# Reading a nanobody interface on an iron-molybdenum cofactor biosynthesis protein, one substitution at a time

The surface covered by the binder is a patch built mainly from two helical stretches, edged by a short piece of strand and several loops. Greasy side chains sit there among small polar ones, with glycines leaving parts of the backbone exposed. It belongs to the dinitrogenase iron-molybdenum cofactor biosynthesis protein from Thermodesulfobacteriota, possibly one domain of it.

Target sequence: MTRKTIAVPSMHPGGLDAMRAGHFGHCDVFTLVSVENNEIKDITIVENPPHTQGGCIGPVNTLYSNGAHALIVGGIGMRPLMGFRQYGIDVYYGPQGETVREVVDLLLRGELELIGDHQVCGGGGRMM

The binder is a nanobody, a single antibody domain that usually reaches its target through three loops, CDR1, CDR2 and CDR3, held on a framework.

Starting binder sequence: EVQLVESGGGLVQPGGSLRLSCAASGRTSSITEMGWFRQAPGQEREFVALILWPIGFTDYSDSAKGRFTISRDNAKNTVYLQMNSLKPEDTGVYFCAAVLLGKSIYSYWGQGTQVTVSS

Folding the sequences together gives this model.
């Protein structure tokens, strides 16, 4: 069937038991969770490279280049969101206080919703 | 396996314009991002502009915003840097660089092209 890679911005060191980072662009690492048949199959940790400039779209390329199909965030700006949408990478809103495993399980059960335009940072306030 | 060749540098008066080109060859289908950097003598290399290759989104350093434009020609595997309103502070060697699929850093660099802005 279909294998999908779900990216979760994470606190160091990443992994299923790591706490999620609150904002897409300000995480230590990305935990890339490979799922197949609604089951977690594999985990990859990708470093979020140091930013030498204040740009927010570099991490969009990081996730695209590493094969992400979906992203679960607590907050994201409009420009990165537009980049993910153009790449066909679905962006879901995940509740705060969850580990990577917990929020991925919520997604797999169909309990998370795609982020809407009115939920982004910088346009009408920060999403939590 | 990717080669990058810059061209278009030269000597220009303050306020002038130059267009830099970076032609990519080799395994170019793996390129996901292209960027321009510059280095003045005695200085660290600094970011100027980037473009996300498949979707065309761009970003710029503060010094480049409003004066420089990065663009691409997919058919030629070429990225451009249009530089307007050039200042002596823009003098340096301009490098093109690429990020490949599966990577997070610029792994391939061109040889550089000299830009000199002189009164």
């Amino acid at each position: 069937m279909t294998r999908k890679t779900i990216a979760v911005p994470s606190m160091h060191p990443g992994g299923l038991d790591a706490m999620r980072a609150g904002h897409f662009g300000h995480c230590d690492v990305f935990t890339l969770v490979s799922v197949e048949n609604n089951e977690i199959k594999d985990i990859t940790i990708v470093e979020n490279p140091p930013h030498t400039q204040g740009g927010c779209i570099g991490p969009v390329n990081t996730l695209y280049s590493n094969g992400a199909h979906a992203l679960i965030v607590g907050g994201i700006g409009m420009r990165p969101l537009m980049g993910f949408r153009q790449y066909g990478i679905d962006v879901y809103y995940g509740p705060q206080g969850e580990t990577v495993r917990e929020v991925v399980d919520l997604l797999l059960r169909g309990e998370l919703e795609l982020i809407g335009d009115h939920q982004v940072c910088g346009g009408g306030g920060r999403m939590m | 396996e990717v080669q990058l060749v810059e061209s278009g540098g030269g000597l220009v008066q303050p306020g002038g314009s130059l267009r830099l080109s970076c032609a990519a060859s080799g395994r170019t289908s793996s390129i996901t991002e292209m960027g321009w950097f510059r280095q003045a003598p005695g200085q660290e290399r600094e970011f100027v502009a980037l473009i996300l290759w498949p979707i065309g989104f761009t970003d710029y350093s503060d010094s480049a915003k409003g004066r420089f434009t990065i663009s691409r020609d997919n058919a030629k595997n070429t990225v451009y840097l249009q530089m307007n309103s050039l200042k002596p502070e823009d003098t340096g060697v301009y490098f093109c660089a690429a990020v490949l699929l599966g990577k997070s850093i610029y792994s391939y660099w061109g040889q550089g092209t000299q830009v000199t802005v002189s009164s």

Both chains are numbered sequentially as shown, not by an antibody scheme. On the target, the first helical stretch includes Ile57, Asn61, Tyr64 and Ser65, and the second includes Arg79, Met82, Gly83, Gln86 and Tyr87. Val46 and Glu47 lie on the strand, and the loop from Pro49 to Cys56 runs alongside.

Everything below was computed, structures and outcomes alike: the rankings come from a model's own judgement of the interface, not from an experiment. Each candidate was compared with the parent, meaning the best design so far. The starting binder, the first parent, had no reliably placed pose on the target.

## T32L

The T32L candidate came with a predicted loss of affinity. Position 32 is in CDR1, and the substitution exchanged threonine, small and polar, for the larger, greasy leucine. Neither parent nor candidate was placed reliably, so there were no trustworthy contacts to compare and the structures do not explain the result. The parent kept Thr32.

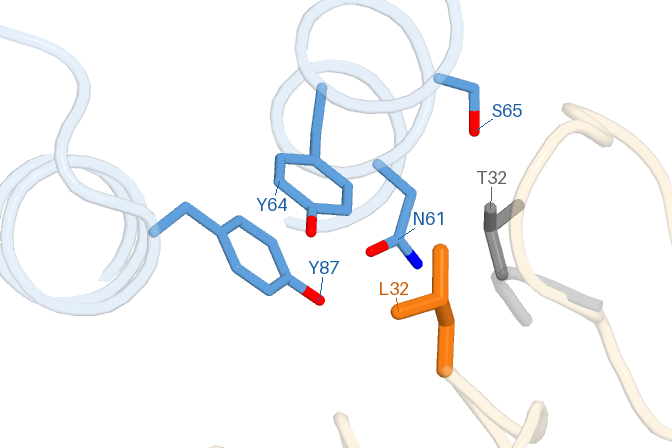
T32L in the binder's CDR1, with target residues Asn61, Tyr64, Ser65 and Tyr87; the old side chain is gray, the new one orange and the target's residues blue. Throughout, dashed lines are the polar contacts of just the one model drawn; only those that persist from model to model count as bonds in the text.

## G102M

Adding G102M to the binder was predicted to make binding weaker. Gly102 is in CDR3, and methionine gave it a long, flexible side chain where there had been none. The pose was again uncertain before and after. One possible reason is that the added bulk did not suit this part of the loop, but no contact confirms it. Gly102 stayed.

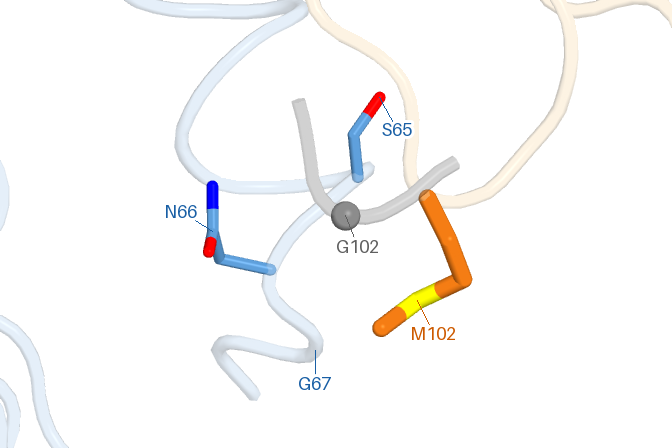
G102M in the binder's CDR3, with target residues Ser65, Asn66 and Gly67.

## I55L with L100I

The predicted consequence of I55L and L100I together was weakened binding. The first is in CDR2 and the second in CDR3, and the two amount to a swap of leucine and isoleucine, side chains of equal size and similar greasiness but different branching. With no dependable pose on either side, the contacts could not say which substitution mattered. Neither was carried forward.

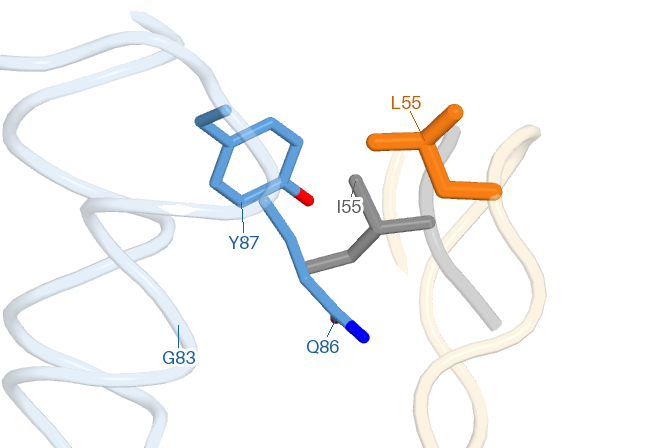
I55L in the binder's CDR2, with target residues Gly83, Gln86 and Tyr87.

## P54S

P54S was called better, a plain predicted gain, and it became part of the parent. Position 54 is in CDR2. The proline had no dependable contact to report, whereas Ser54 was modelled just grazing the target's Tyr87. So slight a touch hardly accounts for the gain. Proline is unusually rigid, so its removal may have let the loop settle better, though that is an inference. The new parent did have contacts that could be read.

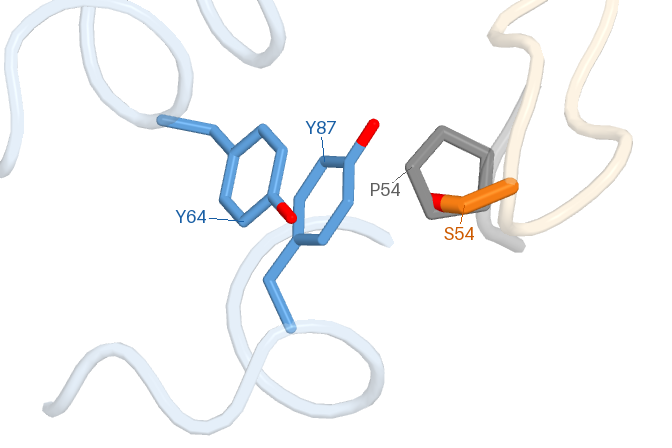
P54S in the binder's CDR2, with target residues Tyr64 and Tyr87.

## T32D

On the matter of T32D, predicted binding suffered badly. In the new parent, Thr32 of CDR1 was hydrogen-bonded to the target's Asn61 and Ser65. With aspartate there, the model no longer settled on a reliable pose. Aspartate can form hydrogen bonds too, so the likelier problem is its negative charge, which had no positive partner among the target residues Thr32 had touched. With the earlier leucine result, this suggests that position 32 prefers a side chain both polar and neutral. The parent was unchanged.

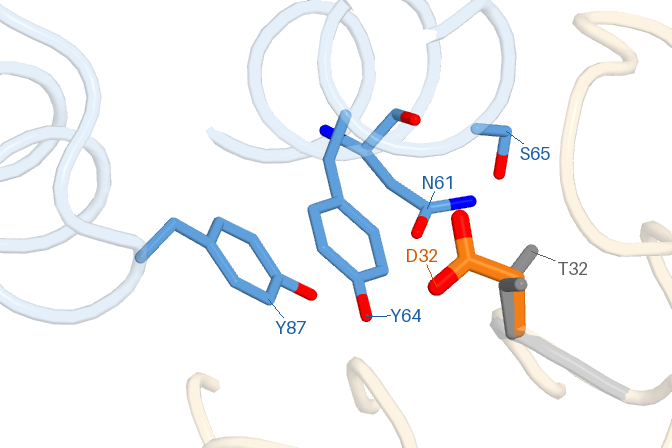
T32D laid onto the parent's pose, with target residues Asn61, Tyr64, Ser65 and Tyr87.

## I55L alone

The I55L candidate carried a large predicted loss of affinity. Here the substitution stood by itself, in a parent whose contacts were visible: Ile55 of CDR2 nestled against the target's Gly83, Gln86 and Tyr87. Leucine left the model without a dependable placement. As the two side chains match in size and greasiness, shape is the probable difference, with isoleucine's branch close to the backbone fitting this spot better. The result also shows that I55L can do harm without L100I, at least in this parent. Ile55 was retained.

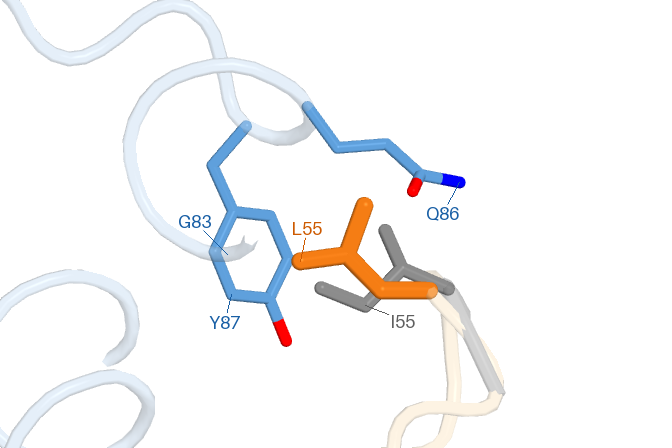
I55L laid onto the parent's pose, with target residues Gly83, Gln86 and Tyr87.

## E33M

Adding E33M to the binder was predicted to make binding much tighter, and the substitution joined the parent. Glu33, in CDR1, had hydrogen bonds to the target's His51 and Asn61 and also lay against Asn61. Met33 gave up those bonds and rested on Gly58 and Asn61 instead.

Contacts shifted elsewhere too. The binder's Asp59 side chain gained a hydrogen bond to the backbone of the target's Ile57, and the backbones of Leu100 and Gly102 gained hydrogen bonds to Ser65. In exchange, Thr32 lost its bond to Ser65, and the Lys103 backbone lost one to Asn66. A plausible reading is that a negative charge was costly to hold against this surface, and an uncharged, greasy side chain was not.

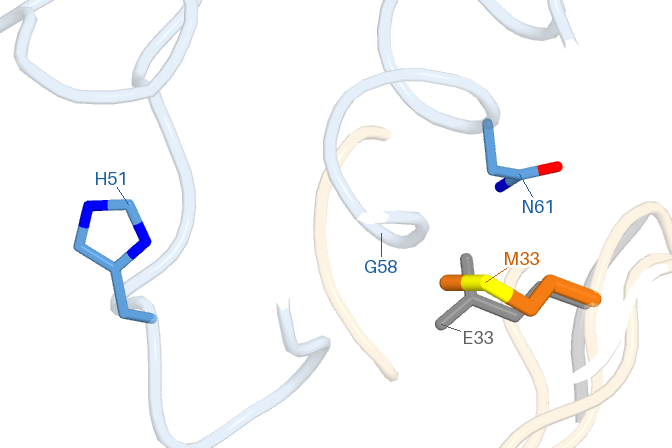
E33M in the binder's CDR1, with target residues His51, Gly58 and Asn61.

## S104Y

The predicted consequence of S104Y was weakened binding. Ser104, in CDR3, was hydrogen-bonded to the target's Asn66. Tyr104 lost that bond and spread over Val46, Glu47, Pro49 and Thr62. It therefore touched more of the target, yet ranked lower. Perhaps the bulky ring could not repay the loss of a compact polar contact; a larger footprint is not automatically a better one. Ser104 remained.

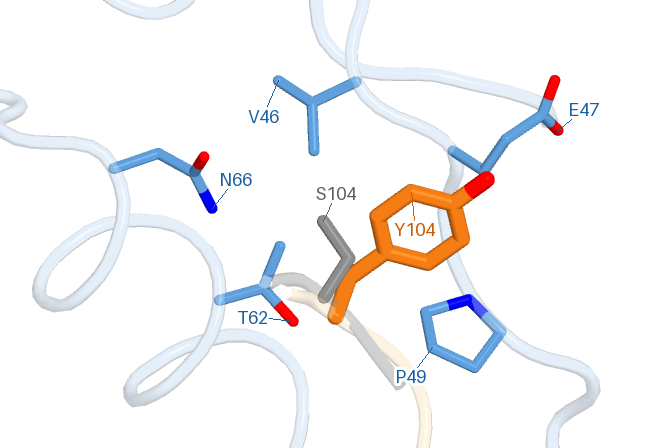
S104Y in the binder's CDR3, with target residues Val46, Glu47, Pro49, Thr62 and Asn66.

## L50I

L50I was called no different, with predicted binding about level with the parent. Leu50, in CDR2, lay against the target's Gly54 and Ile57, and Ile50 did the same. The framework residue Phe47 also picked up a contact with Gly55, without a visible benefit in the ranking. Two greasy side chains of equal size appear interchangeable here, unlike at position 55. The parent kept Leu50.

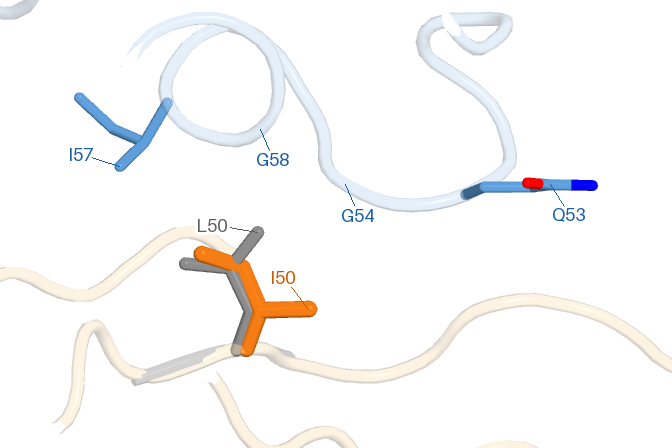
L50I in the binder's CDR2, with target residues Gln53, Gly54, Ile57 and Gly58.

## L101E

On the matter of L101E, predicted binding suffered. Leu101, in CDR3, sat snugly against the target's Ser65, but Glu101 made only a glancing contact there. Three hydrogen bonds also vanished: the one from the Asp59 side chain to the Ile57 backbone, and those from the Leu100 and Gly102 backbones to Ser65. A charged side chain was probably a poor replacement for a greasy one at this contact. The parent stayed as it was.

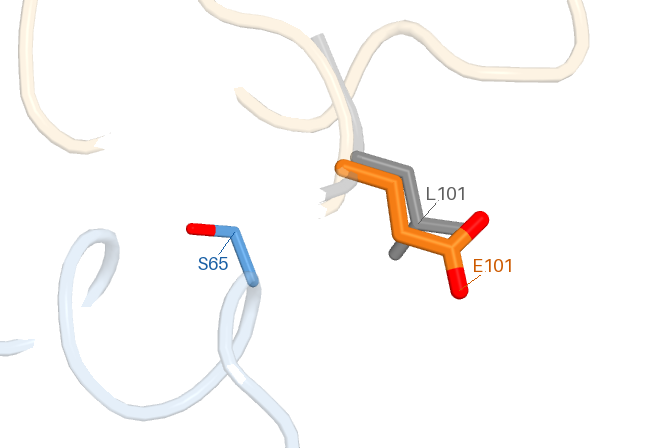
L101E in the binder's CDR3, with target residue Ser65.

## M33T with D59M

The candidate with M33T and D59M showed a large predicted loss of affinity. In the parent, Met33 of CDR1 covered the target's Gly58 and Asn61. Asp59 of CDR2 lay against Ile57, and its side chain was hydrogen-bonded to the backbones of Cys56 and Ile57. With both replaced, no dependable pose remained.

One substitution shortened a greasy side chain, and the other removed a charged group that had been forming hydrogen bonds. Either could have been enough, and this candidate cannot separate them. Both were dropped.

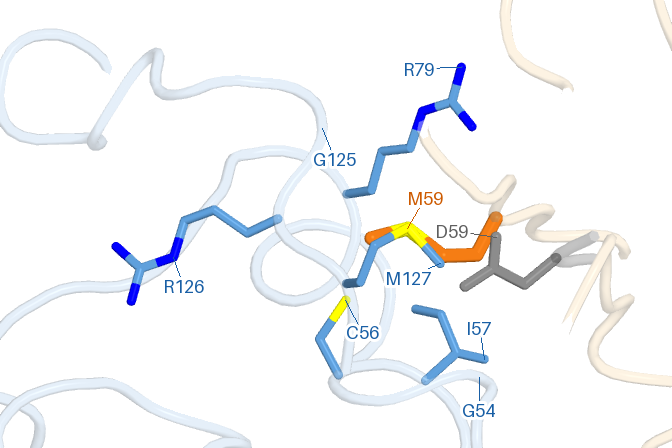
D59M in the binder's CDR2, with target residues including Cys56, Ile57 and Arg79.

## S54L with L101T

Adding S54L and L101T to the binder was predicted to make binding weaker. In CDR2, Ser54 had only brushed the target's Tyr64 and Tyr87, while Leu54 settled firmly against Tyr64. In CDR3, Leu101 had rested on Ser65, and the shorter Thr101 merely skimmed it. One contact grew as the other shrank. L101E had also thinned the contact with Ser65 and ranked lower, so the change at position 101 is a reasonable suspect, but the pair was never split. The parent kept Ser54 and Leu101.

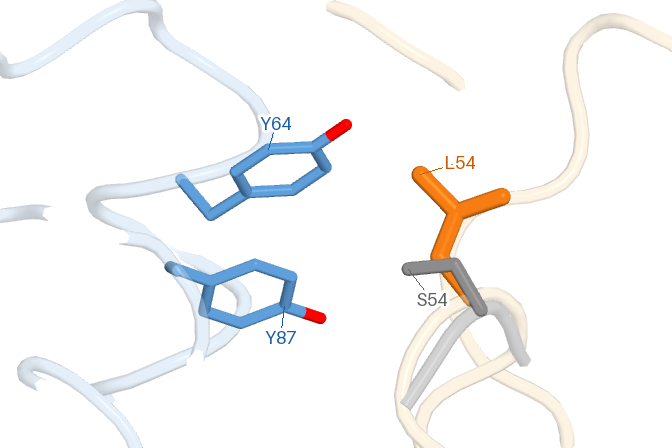
S54L in the binder's CDR2, with target residues Tyr64 and Tyr87.

## L50H

The predicted consequence of L50H was weakened binding. Leu50 had touched the target's Gly54 and Ile57, whereas His50 kept only Ile57. The hydrogen bond from Asp59 to the Ile57 backbone disappeared as well. Isoleucine had been tolerated at this position, so the trouble with histidine may be its polarity beside a greasy neighbor. Leu50 was kept.

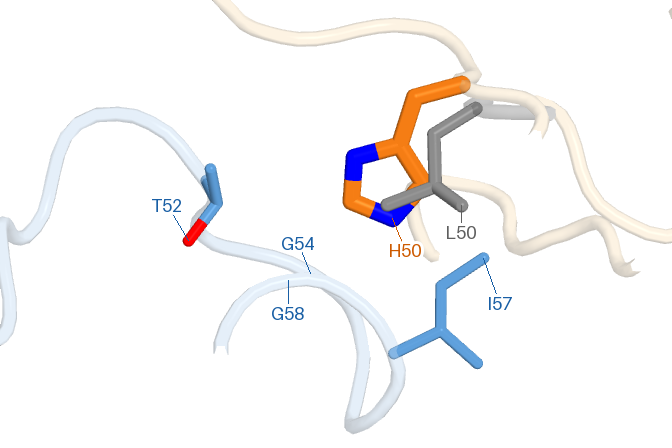
L50H in the binder's CDR2, with target residues Thr52, Gly54, Ile57 and Gly58.

## L101W with I105F

L101W and I105F together were called better, a plain predicted gain, and both entered the parent. Both are in CDR3. Leu101 had reached only the target's Ser65, while Trp101 covered Tyr64, Ser65 and Gly67. Ile105 had made no lasting contact, while Phe105 lay against Glu47 and Pro49. Large aromatic rings offer broad surfaces for packing, which fits the wider contact at both sites. How much each contributed cannot be read from the pair.

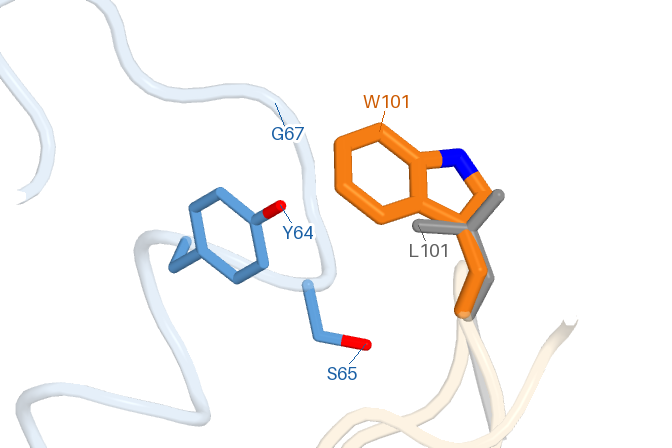
L101W in the binder's CDR3, with target residues Tyr64, Ser65 and Gly67.

## L52R

On the matter of L52R, predicted binding suffered severely. Leu52, in CDR2, lay against the target's Ile57, Asn61 and Tyr87. Arginine in its place left no reliable pose. A long, positively charged side chain was probably ill suited to a spot where leucine had been tucked between largely uncharged neighbors. Leu52 stayed in the parent.

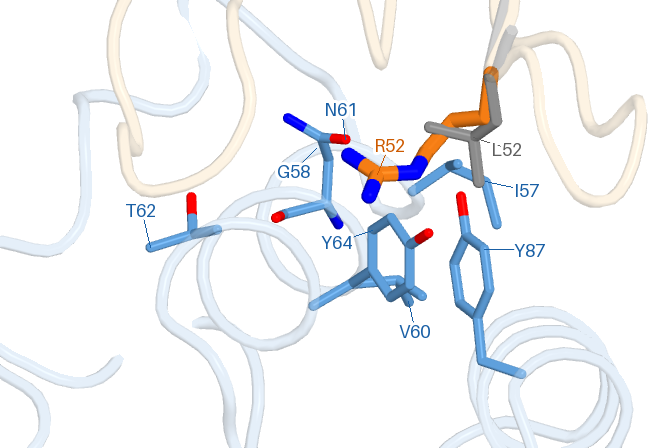
L52R laid onto the parent's pose, with target residues including Ile57, Asn61 and Tyr87.

## K103G with Y106F

The candidate with K103G and Y106F showed predicted parity in affinity. Both positions are in CDR3. Lys103 had been hydrogen-bonded to the target's Ser65 through its backbone, and Gly103 kept that bond, which makes sense because glycine still has a backbone. The Tyr106 side chain had been hydrogen-bonded to the backbone of Gln53, and Phe106, lacking the hydroxyl, only grazed that residue. Neither substitution was adopted.

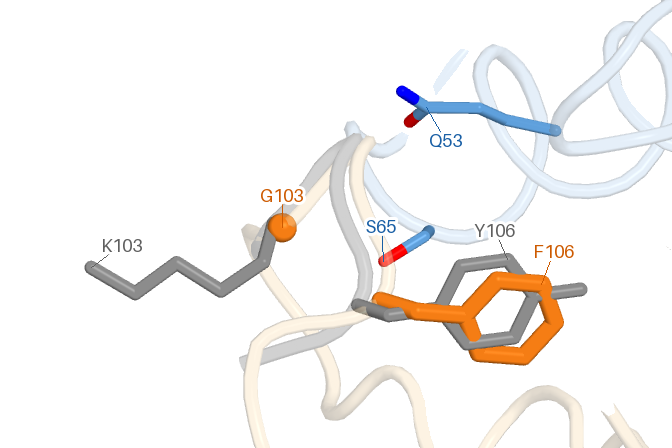
K103G and Y106F in the binder's CDR3, with target residues Gln53 and Ser65.

## Y106F alone

Adding Y106F by itself was predicted to make binding no different. The hydrogen bond to the Gln53 backbone was lost again, this time with no lasting contact in its place. The tyrosine hydroxyl therefore seems to add little to the predicted affinity, even though its bond looks convincing in the model. A visible contact need not be an important one. The parent retained Tyr106.

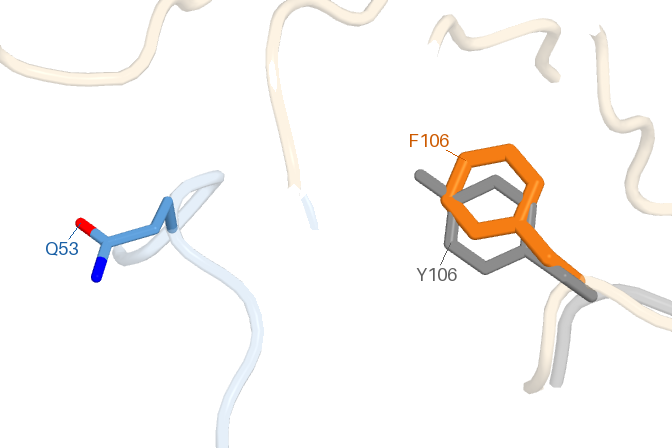
Y106F in the binder's CDR3, with target residue Gln53.

## F105D

The predicted consequence of F105D was preserved binding, roughly equal to the parent's. Phe105 had lain against the target's Glu47 and Pro49, whereas Asp105 only skimmed Pro49 and Gln53. The backbone hydrogen bonds from Leu100 and Gly102 to Ser65 were lost too. The contacts alone would suggest a decline, so they do not explain this result.

It does bear on the earlier pair. If Phe105 can be replaced at no predicted cost, Trp101 may have supplied more of that gain, although I105F was never tried alone. Phe105 stayed.

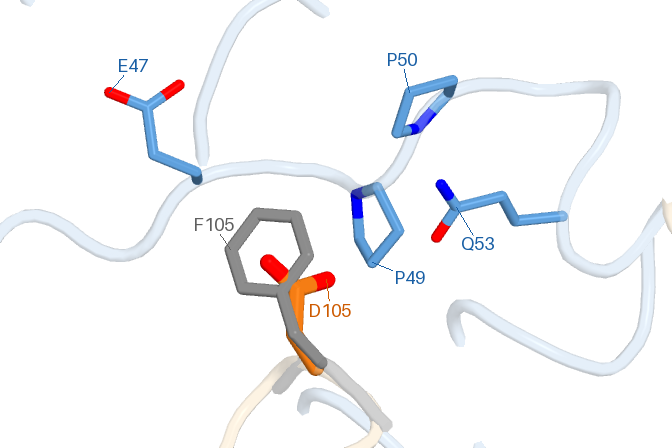
F105D in the binder's CDR3, with target residues Glu47, Pro49, Pro50 and Gln53.

## The best design

The overall best was the candidate that introduced L101W and I105F, which also carried P54S and E33M. It was predicted to bind far better than the starting binder, and its modelled pose was a confident one.

Final binder sequence: EVQLVESGGGLVQPGGSLRLSCAASGRTSSITMMGWFRQAPGQEREFVALILWSIGFTDYSDSAKGRFTISRDNAKNTVYLQMNSLKPEDTGVYFCAAVLWGKSFYSYWGQGTQVTVSS

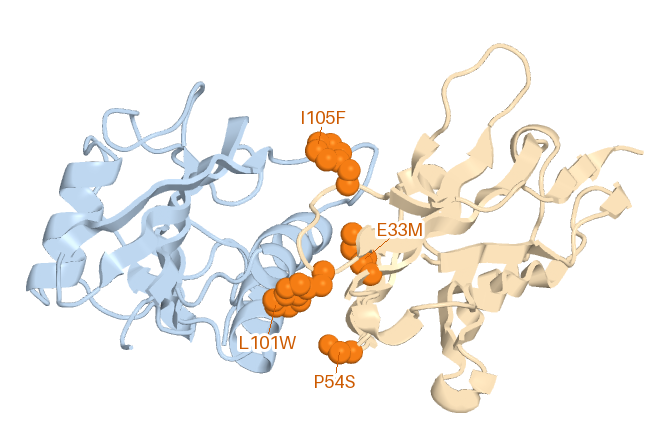
The whole final complex, with the target in pale blue, the binder in pale orange and the side chains that differ from the start shown as orange spheres.

## What this target wants from a binder

The predictions favor a greasy core from CDR2. Leu50, Leu52 and Ile55 of the binder meet the target's Gly54, Ile57, Asn61, Gly83, Gln86 and Tyr87. Position 50 accepted leucine or isoleucine but not histidine, position 52 did not tolerate arginine, and position 55 wanted isoleucine specifically. Position 54 did better with serine than with proline. Phe57 also lies in this region, against Ile57, Met82 and Gly83, but it was never varied.

In CDR1, position 32 favors a small, neutral, polar side chain facing Asn61, and threonine outranked both leucine and aspartate. Next to it, position 33 favors uncharged methionine over glutamate. Asp59 in CDR2 probably earns its place by hydrogen-bonding to the exposed backbone of Cys56 and Ile57, but it was replaced only together with Met33, so that remains unproven.

In CDR3, position 101 favors a broad, greasy side chain over Tyr64, Ser65 and Gly67. Tryptophan arrived in a winning pair, glutamate ranked lower, and threonine ranked lower alongside another substitution. Glycine suits position 102, and a compact serine facing Asn66 suits position 104. Positions 103, 105 and 106 look more forgiving in the final binder, which leaves room to adjust them for other purposes.

What to avoid, then, is charge at positions 32, 33, 52 and 101, extra bulk at 102 and 104, and the assumption that similar residues are interchangeable. More contact did not always mean stronger predicted binding, and a lost hydrogen bond did not always weaken it.